Side-chain changes in a minibinder against a Spirurina olfactomedin-like domain

The binder covered a surface of beta strands and connecting loops on an olfactomedin-like domain-containing protein from Spirurina, where aromatic and aliphatic side chains lie among polar groups and arginines. The 64-residue design met it with an extended N-terminus, a short strand and two helices.

Target sequence: NCNVTERDPWLYNRPHNYVDFASDENGLWITYIRQGSQHVTVSKIESDFYVVDTWDIYELNATDFADSFIMCGVLYAIKSGTERDTEIFFGYDLYRRKAYNISIRWYNPYRGLTMLQYNPVDERLYFFDSRRLLSVNIRTEEEEDGVTIDYSDYE

Starting binder: LIIDPKIYELDLTPEQLALLERIIRVAGSMPPDDIEGIAEIKAKLADENNALMTKAAKENGVPN

In silico complex, binder last:
């Protein structure tokens, strides 16, 4: 046998987790770690299963976050899957190849996040938390002409 | 990015729960060294997962 004990870093700091998939308005994406690398890589898959393009996201180490999803061509990373109160702390606009530091509150009601996926058909973010399937409604920020955001938040 | 604070908890049948847990485990365990070779399998897993989630949301009365 070849030596199979050499290990690449695990995606989302989960043992034996090397690859994830994501769907958004542009179709299917695969998030993974290249062999011998520590940063996150994303590939776009066409409907005939051809890899269209691949992004190396050097700003994001594969083990420094708990999960991610893609919506409207932007990858978002969540800091913790084991803390109830945590945040989405990083965004990467895949088509513009631009990284953003962000801070959007995220809650893991049962402190055991193991799946996070955006469904572009119903515009919900689904997540699996300690064997429970949960969802939240999610949308992009659009400039609202002449409309003030609600009374509880300036942003 | 705006996240609505209302969290919906969706009841799954035992079969749906088993399927979802299988999808999560299988998707994460595939090696990344031939992404083109596994792309069809990943697409099928993503499609099954999306269909499961959409059906569960409708069965639990989650507004669209």

All structures and outcomes here were predicted by computation, and none was checked at the bench. Each variant was made from the best design so far, called the parent sequence. Changed residues always belong to the binder.

1. L12A shortened a leucine in the loop after the strand, where it rested on target L133. The variant was predicted to bind worse. Alanine hardly reached L133, which suggests that the leucine supplied useful hydrophobic cover.

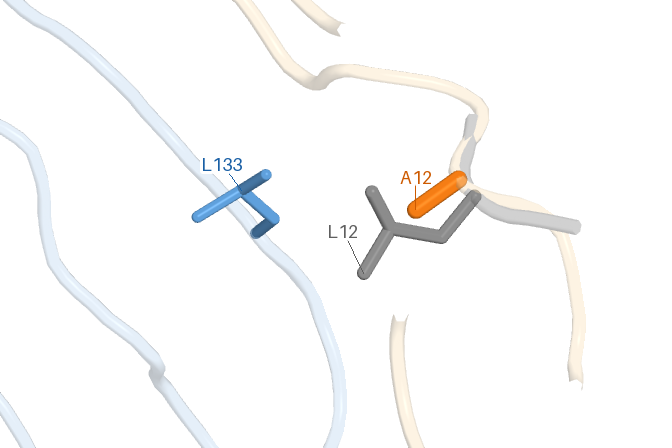
L12A beside target L133, with the old side chain gray, the new one orange and the target blue. Throughout, dashed lines are the polar contacts of just the one model drawn; only those that persist from model to model count as bonds in the text.

2. I23V trimmed a residue of the first helix that lay against target F21. The modelled interface deteriorated. Valine kept no steady target contact, probably because it was too short to reach the ring, and distant binder contacts with target Y126 and R124 also disappeared.

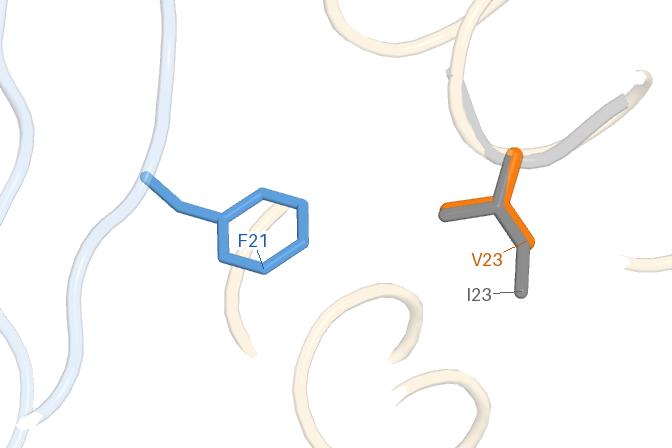
I23V beside target F21.

3. E9D, L17F and V62I came together. Strand residue E9 had touched target L134, hydrogen-bonded to Y110 and formed a salt bridge with R132, while L17 touched target F128 and V62 met target R124. Predicted affinity was far lower. No reliable binding pose emerged, so the contacts could not show which change was responsible.

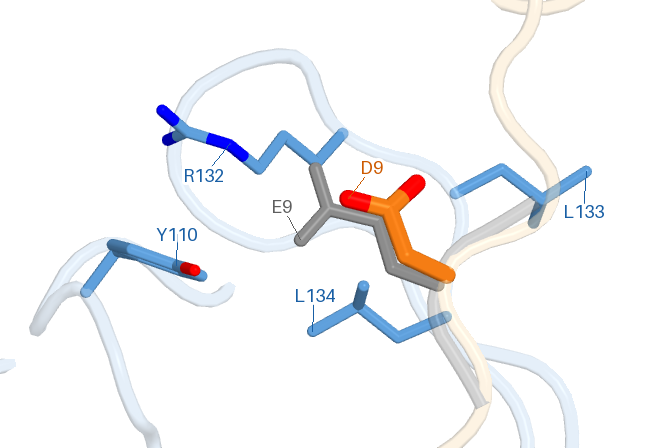
E9D with target Y110, R132, L133 and L134.

4. A27M enlarged an alanine of the first helix that faced target F21, and M30Q replaced a loop methionine that grazed target Y18 and V19. The modelled interface improved, and both changes entered the parent sequence. M27 still lay on F21, Q30 stayed peripheral, and binder P31 gained contact with Y18. Methionine may have covered the ring better while glutamine suited an exposed site, but neither was tested alone.

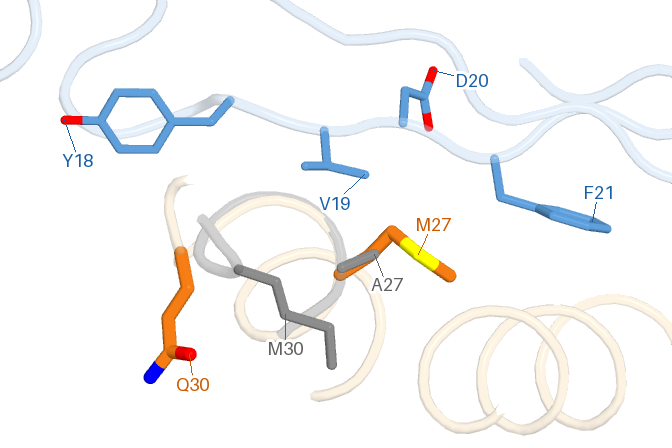
A27M and M30Q with target Y18, V19, D20 and F21.

5. E9R reversed the charge facing target R132, L10M replaced a strand leucine on target Y126 and L133, and M53F altered a second-helix residue touching target M115, Q117, Y126 and L133. This combination was predicted to bind worse. M10 and F53 kept their predecessors' partners, but R9 lost the Y110 hydrogen bond and sat close to R132. Charge repulsion is a plausible cause, though the other changes may have contributed.

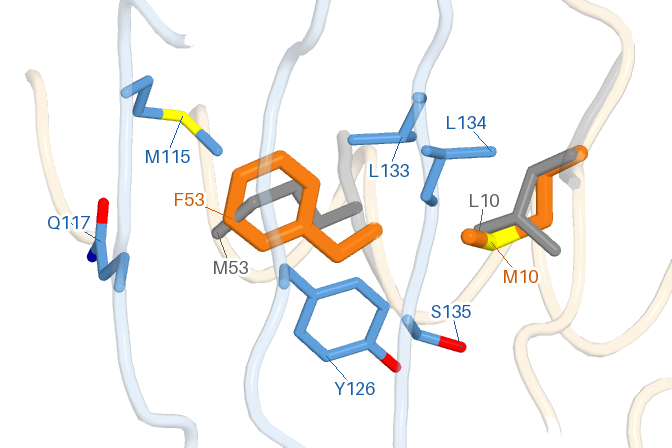
M53F and L10M with target M115, Q117, Y126 and L133 to S135.

6. M53L alone replaced the methionine spanning target M115, Q117, Y126 and L133. Predicted affinity was lower. Leucine retained the hydrophobic partners but missed Q117, so its shorter reach may have left that spot poorly covered in this parent sequence, even though binder N49 regained a hydrogen bond there.

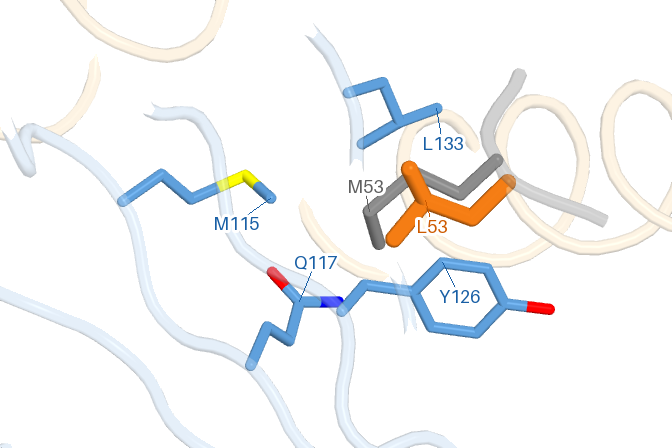
M53L with target M115, Q117, Y126 and L133.

7. E9D shortened the partner of target R132, E21N neutralized a first-helix glutamate that lay on target F128 and paired with R131, and P31H replaced a loop proline on target Y18. The variant was predicted to bind far worse and could not be placed with confidence. Disturbed salt bridges or a looser loop might explain this, but the effects could not be separated.

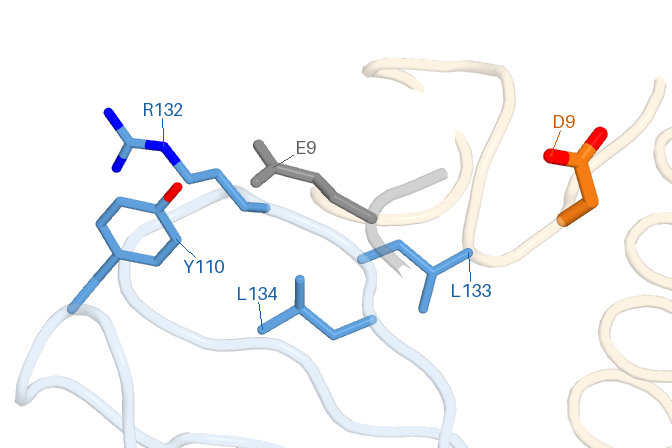
E9D near target Y110, R132, L133 and L134, with the variant laid onto the earlier design's pose.

8. M53I put a beta-branched residue in place of the methionine on target M115, Q117, Y126 and L133. The modelled interface deteriorated. Like leucine, isoleucine fell short of Q117, and binder T54 also lost its hydrogen bond to target N119. Reach again seemed relevant, perhaps along with isoleucine's weaker preference for helices.

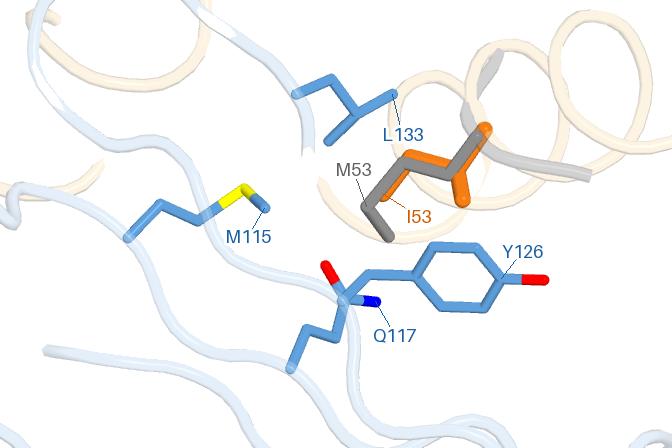
M53I with target M115, Q117, Y126 and L133.

9. E21D shortened the glutamate paired with target R131, and I24F enlarged its helix neighbour on target M115 and F128. Predicted affinity was much lower, with no dependable pose. The ring may have crowded the site, or aspartate may have missed R131, but there were no trustworthy contacts to decide between them.

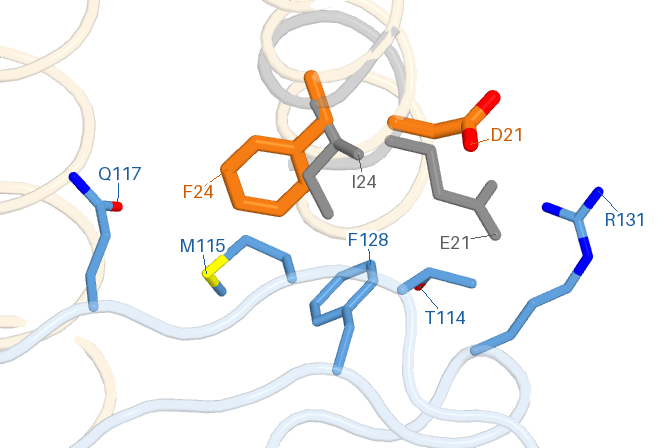
I24F and E21D with target T114, M115, Q117, F128 and R131.

10. I3L, D4E and Y8W altered the N-terminal stretch. I3 had nestled against target W106, V136 and I138, while D4 and Y8 made backbone hydrogen bonds to target N137 and S135. The modelled interface deteriorated sharply, leaving no credible placement and no clear cause. Even conservative changes alter shape, which might have disturbed the backbone pairing.

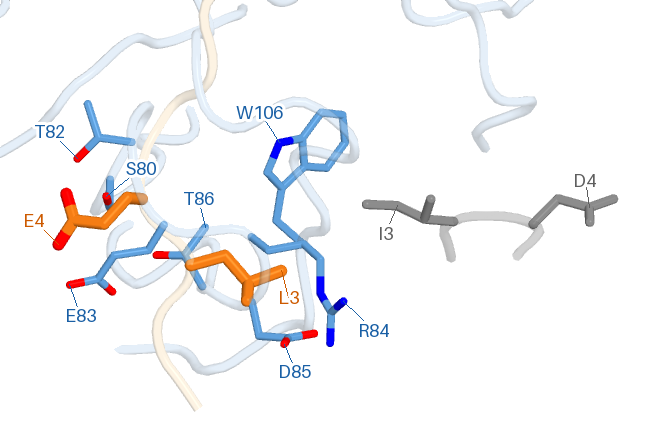
I3L and D4E near target S80, T82 to T86 and W106, with the variant laid onto the earlier design's pose.

11. N49L replaced a second-helix asparagine that only brushed target M115 and Q117. With it came M53L, at the methionine on target M115, Q117, Y126 and L133, and N64Q, at the terminus skimming target R124. The variant was predicted to bind better and became the parent sequence. L49 lay against target F21, M115 and Q117, L53 kept Y126 and L133, and Q64 remained marginal. Since M53L alone had been unfavorable, L49 probably compensated by covering what methionine vacated, although its effect was not isolated.

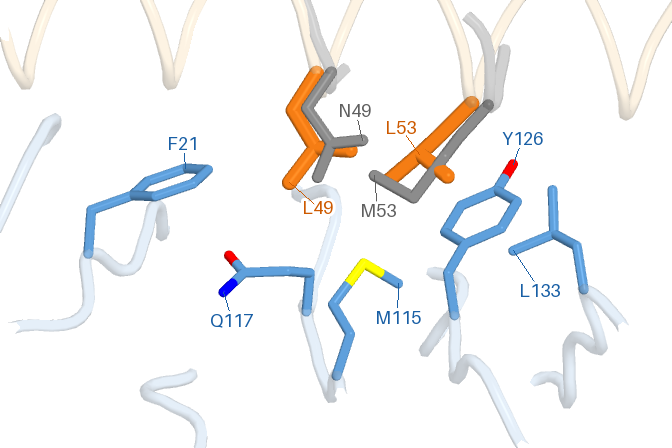
M53L and N49L with target F21, M115, Q117, Y126 and L133.

12. L1W enlarged the terminal leucine among target M71, Y76, I104 and I138, and A39L enlarged a second-helix alanine on target I45 and F49. Predicted affinity was lower. W1 added contact with target I88 and a hydrogen bond to Y76, and L39 kept the same partners, but binder I3 left target I138 and binder L49 left target F21. The extra bulk may have displaced existing packing.

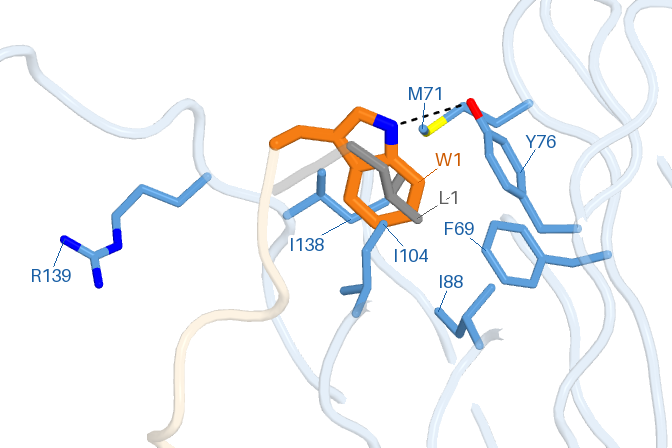
L1W with target M71, Y76, I88, I104 and I138.

13. K42M removed the charge from a second-helix residue that touched target V19. The modelled interface improved greatly, and the change was carried forward. M42 contacted target V19, F21 and I30. Methionine is long and flexible like lysine, so it likely filled this hydrophobic patch without the cost of burying a charge.

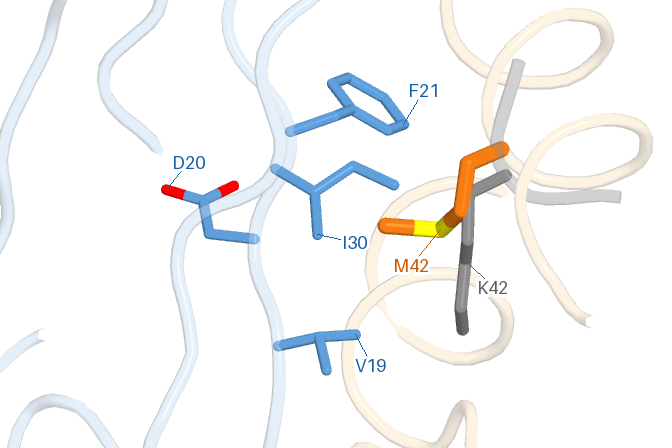
K42M with target V19, D20, F21 and I30.

14. L20A shrank a first-helix leucine on target F128 and L133, while L45F enlarged a second-helix leucine on target F21. The pair was predicted to bind worse. A20 kept only F128, and F45 found no lasting contact. Either loss of hydrophobic packing could account for the result.

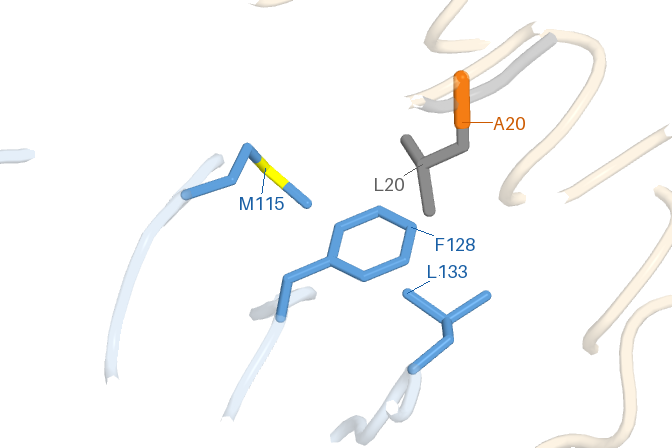
L20A with target M115, F128 and L133.

15. E9L replaced the glutamate that bonded to target Y110 and R132 and touched L134. Predicted affinity was about the same, so the parent sequence kept E9. Leucine lost both polar interactions but leaned on R132 and L134. The salt bridge thus appeared dispensable, perhaps because nonpolar contact made up for it.

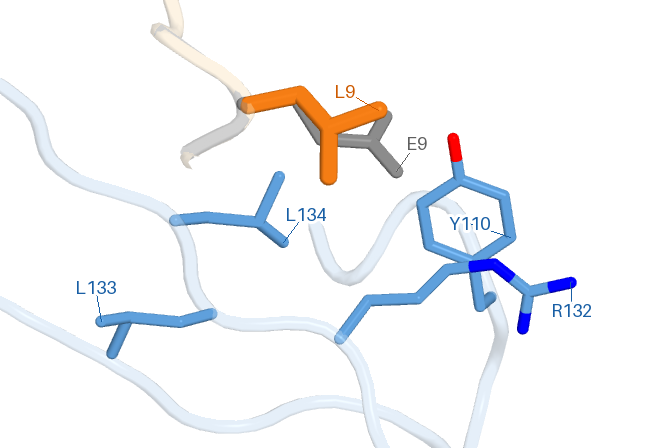
E9L with target Y110, R132, L133 and L134.

16. A46W and Q64W introduced tryptophans at a second-helix alanine on target F21 and at the terminus, which skirted target D122, E123 and R124. The variant was predicted to bind far worse. W46 reached target S23 and L28 as well as F21, while W64 scarcely met the target. A large ring at the close-fitting position 46 may have shifted the helix, though W64 could share the blame.

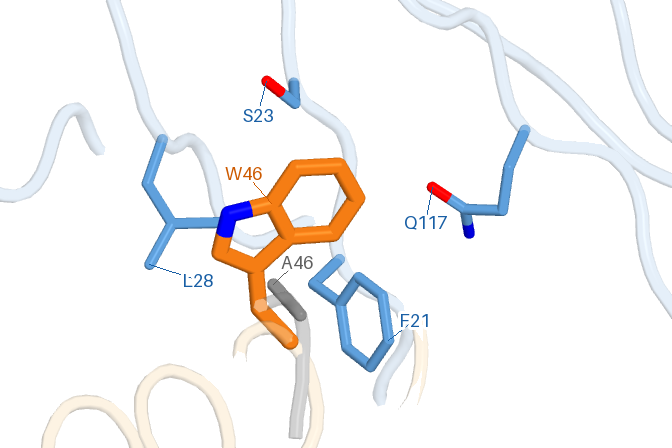
A46W with target F21, S23, L28 and Q117.

17. V62I lengthened a valine in the C-terminal loop that rested on target R124. The modelled interface was essentially no better or worse, and valine stayed. I62 kept that contact and added a backbone hydrogen bond to R124. This tolerance suggests that V62I was not the main problem in variant 3.

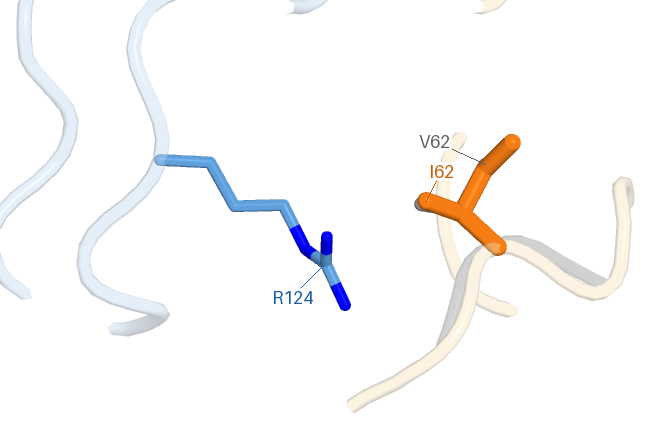
V62I beside target R124.

The best design was variant 13, carrying A27M, M30Q, K42M, N49L, M53L and N64Q. It was predicted to bind far better than the starting binder, with a confidently modelled interface.

Final binder: LIIDPKIYELDLTPEQLALLERIIRVMGSQPPDDIEGIAEIMAKLADELNALLTKAAKENGVPQ

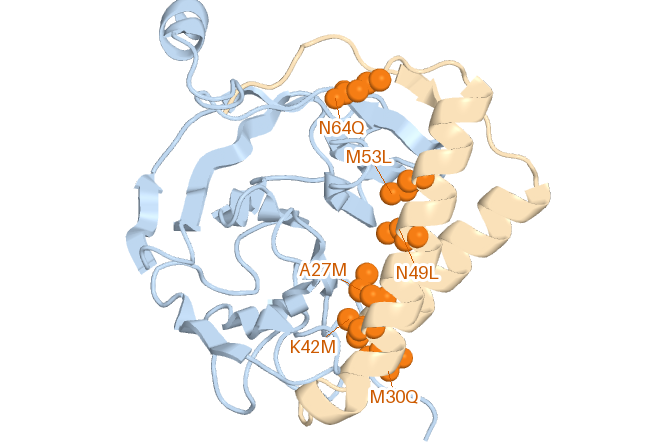
The final complex, with the target pale blue, the binder pale orange and side chains that differ from the start as orange spheres.

For this target, the predictions favor uncharged, medium-sized hydrophobic side chains around V19, F21, I30 and M115. Binder M42 had the clearest support, while M27 and L49 arrived within favorable combinations. Position 53 preferred methionine to leucine or isoleucine beside N49, but accepted leucine in the design with L49. The predictions also favor keeping binder L12 and I23 at full length and, less certainly, keeping L20, I24 and L45 aliphatic, A39 and A46 small, and the N-terminal backbone paired with the target.

Binder position 9 tolerated glutamate or leucine, and position 62 valine or isoleucine. The features to avoid appear to be a charge at 42, a positive residue facing target R132, and added aromatic bulk. Every variant that introduced phenylalanine or tryptophan had lower predicted affinity, although each carried more than one change.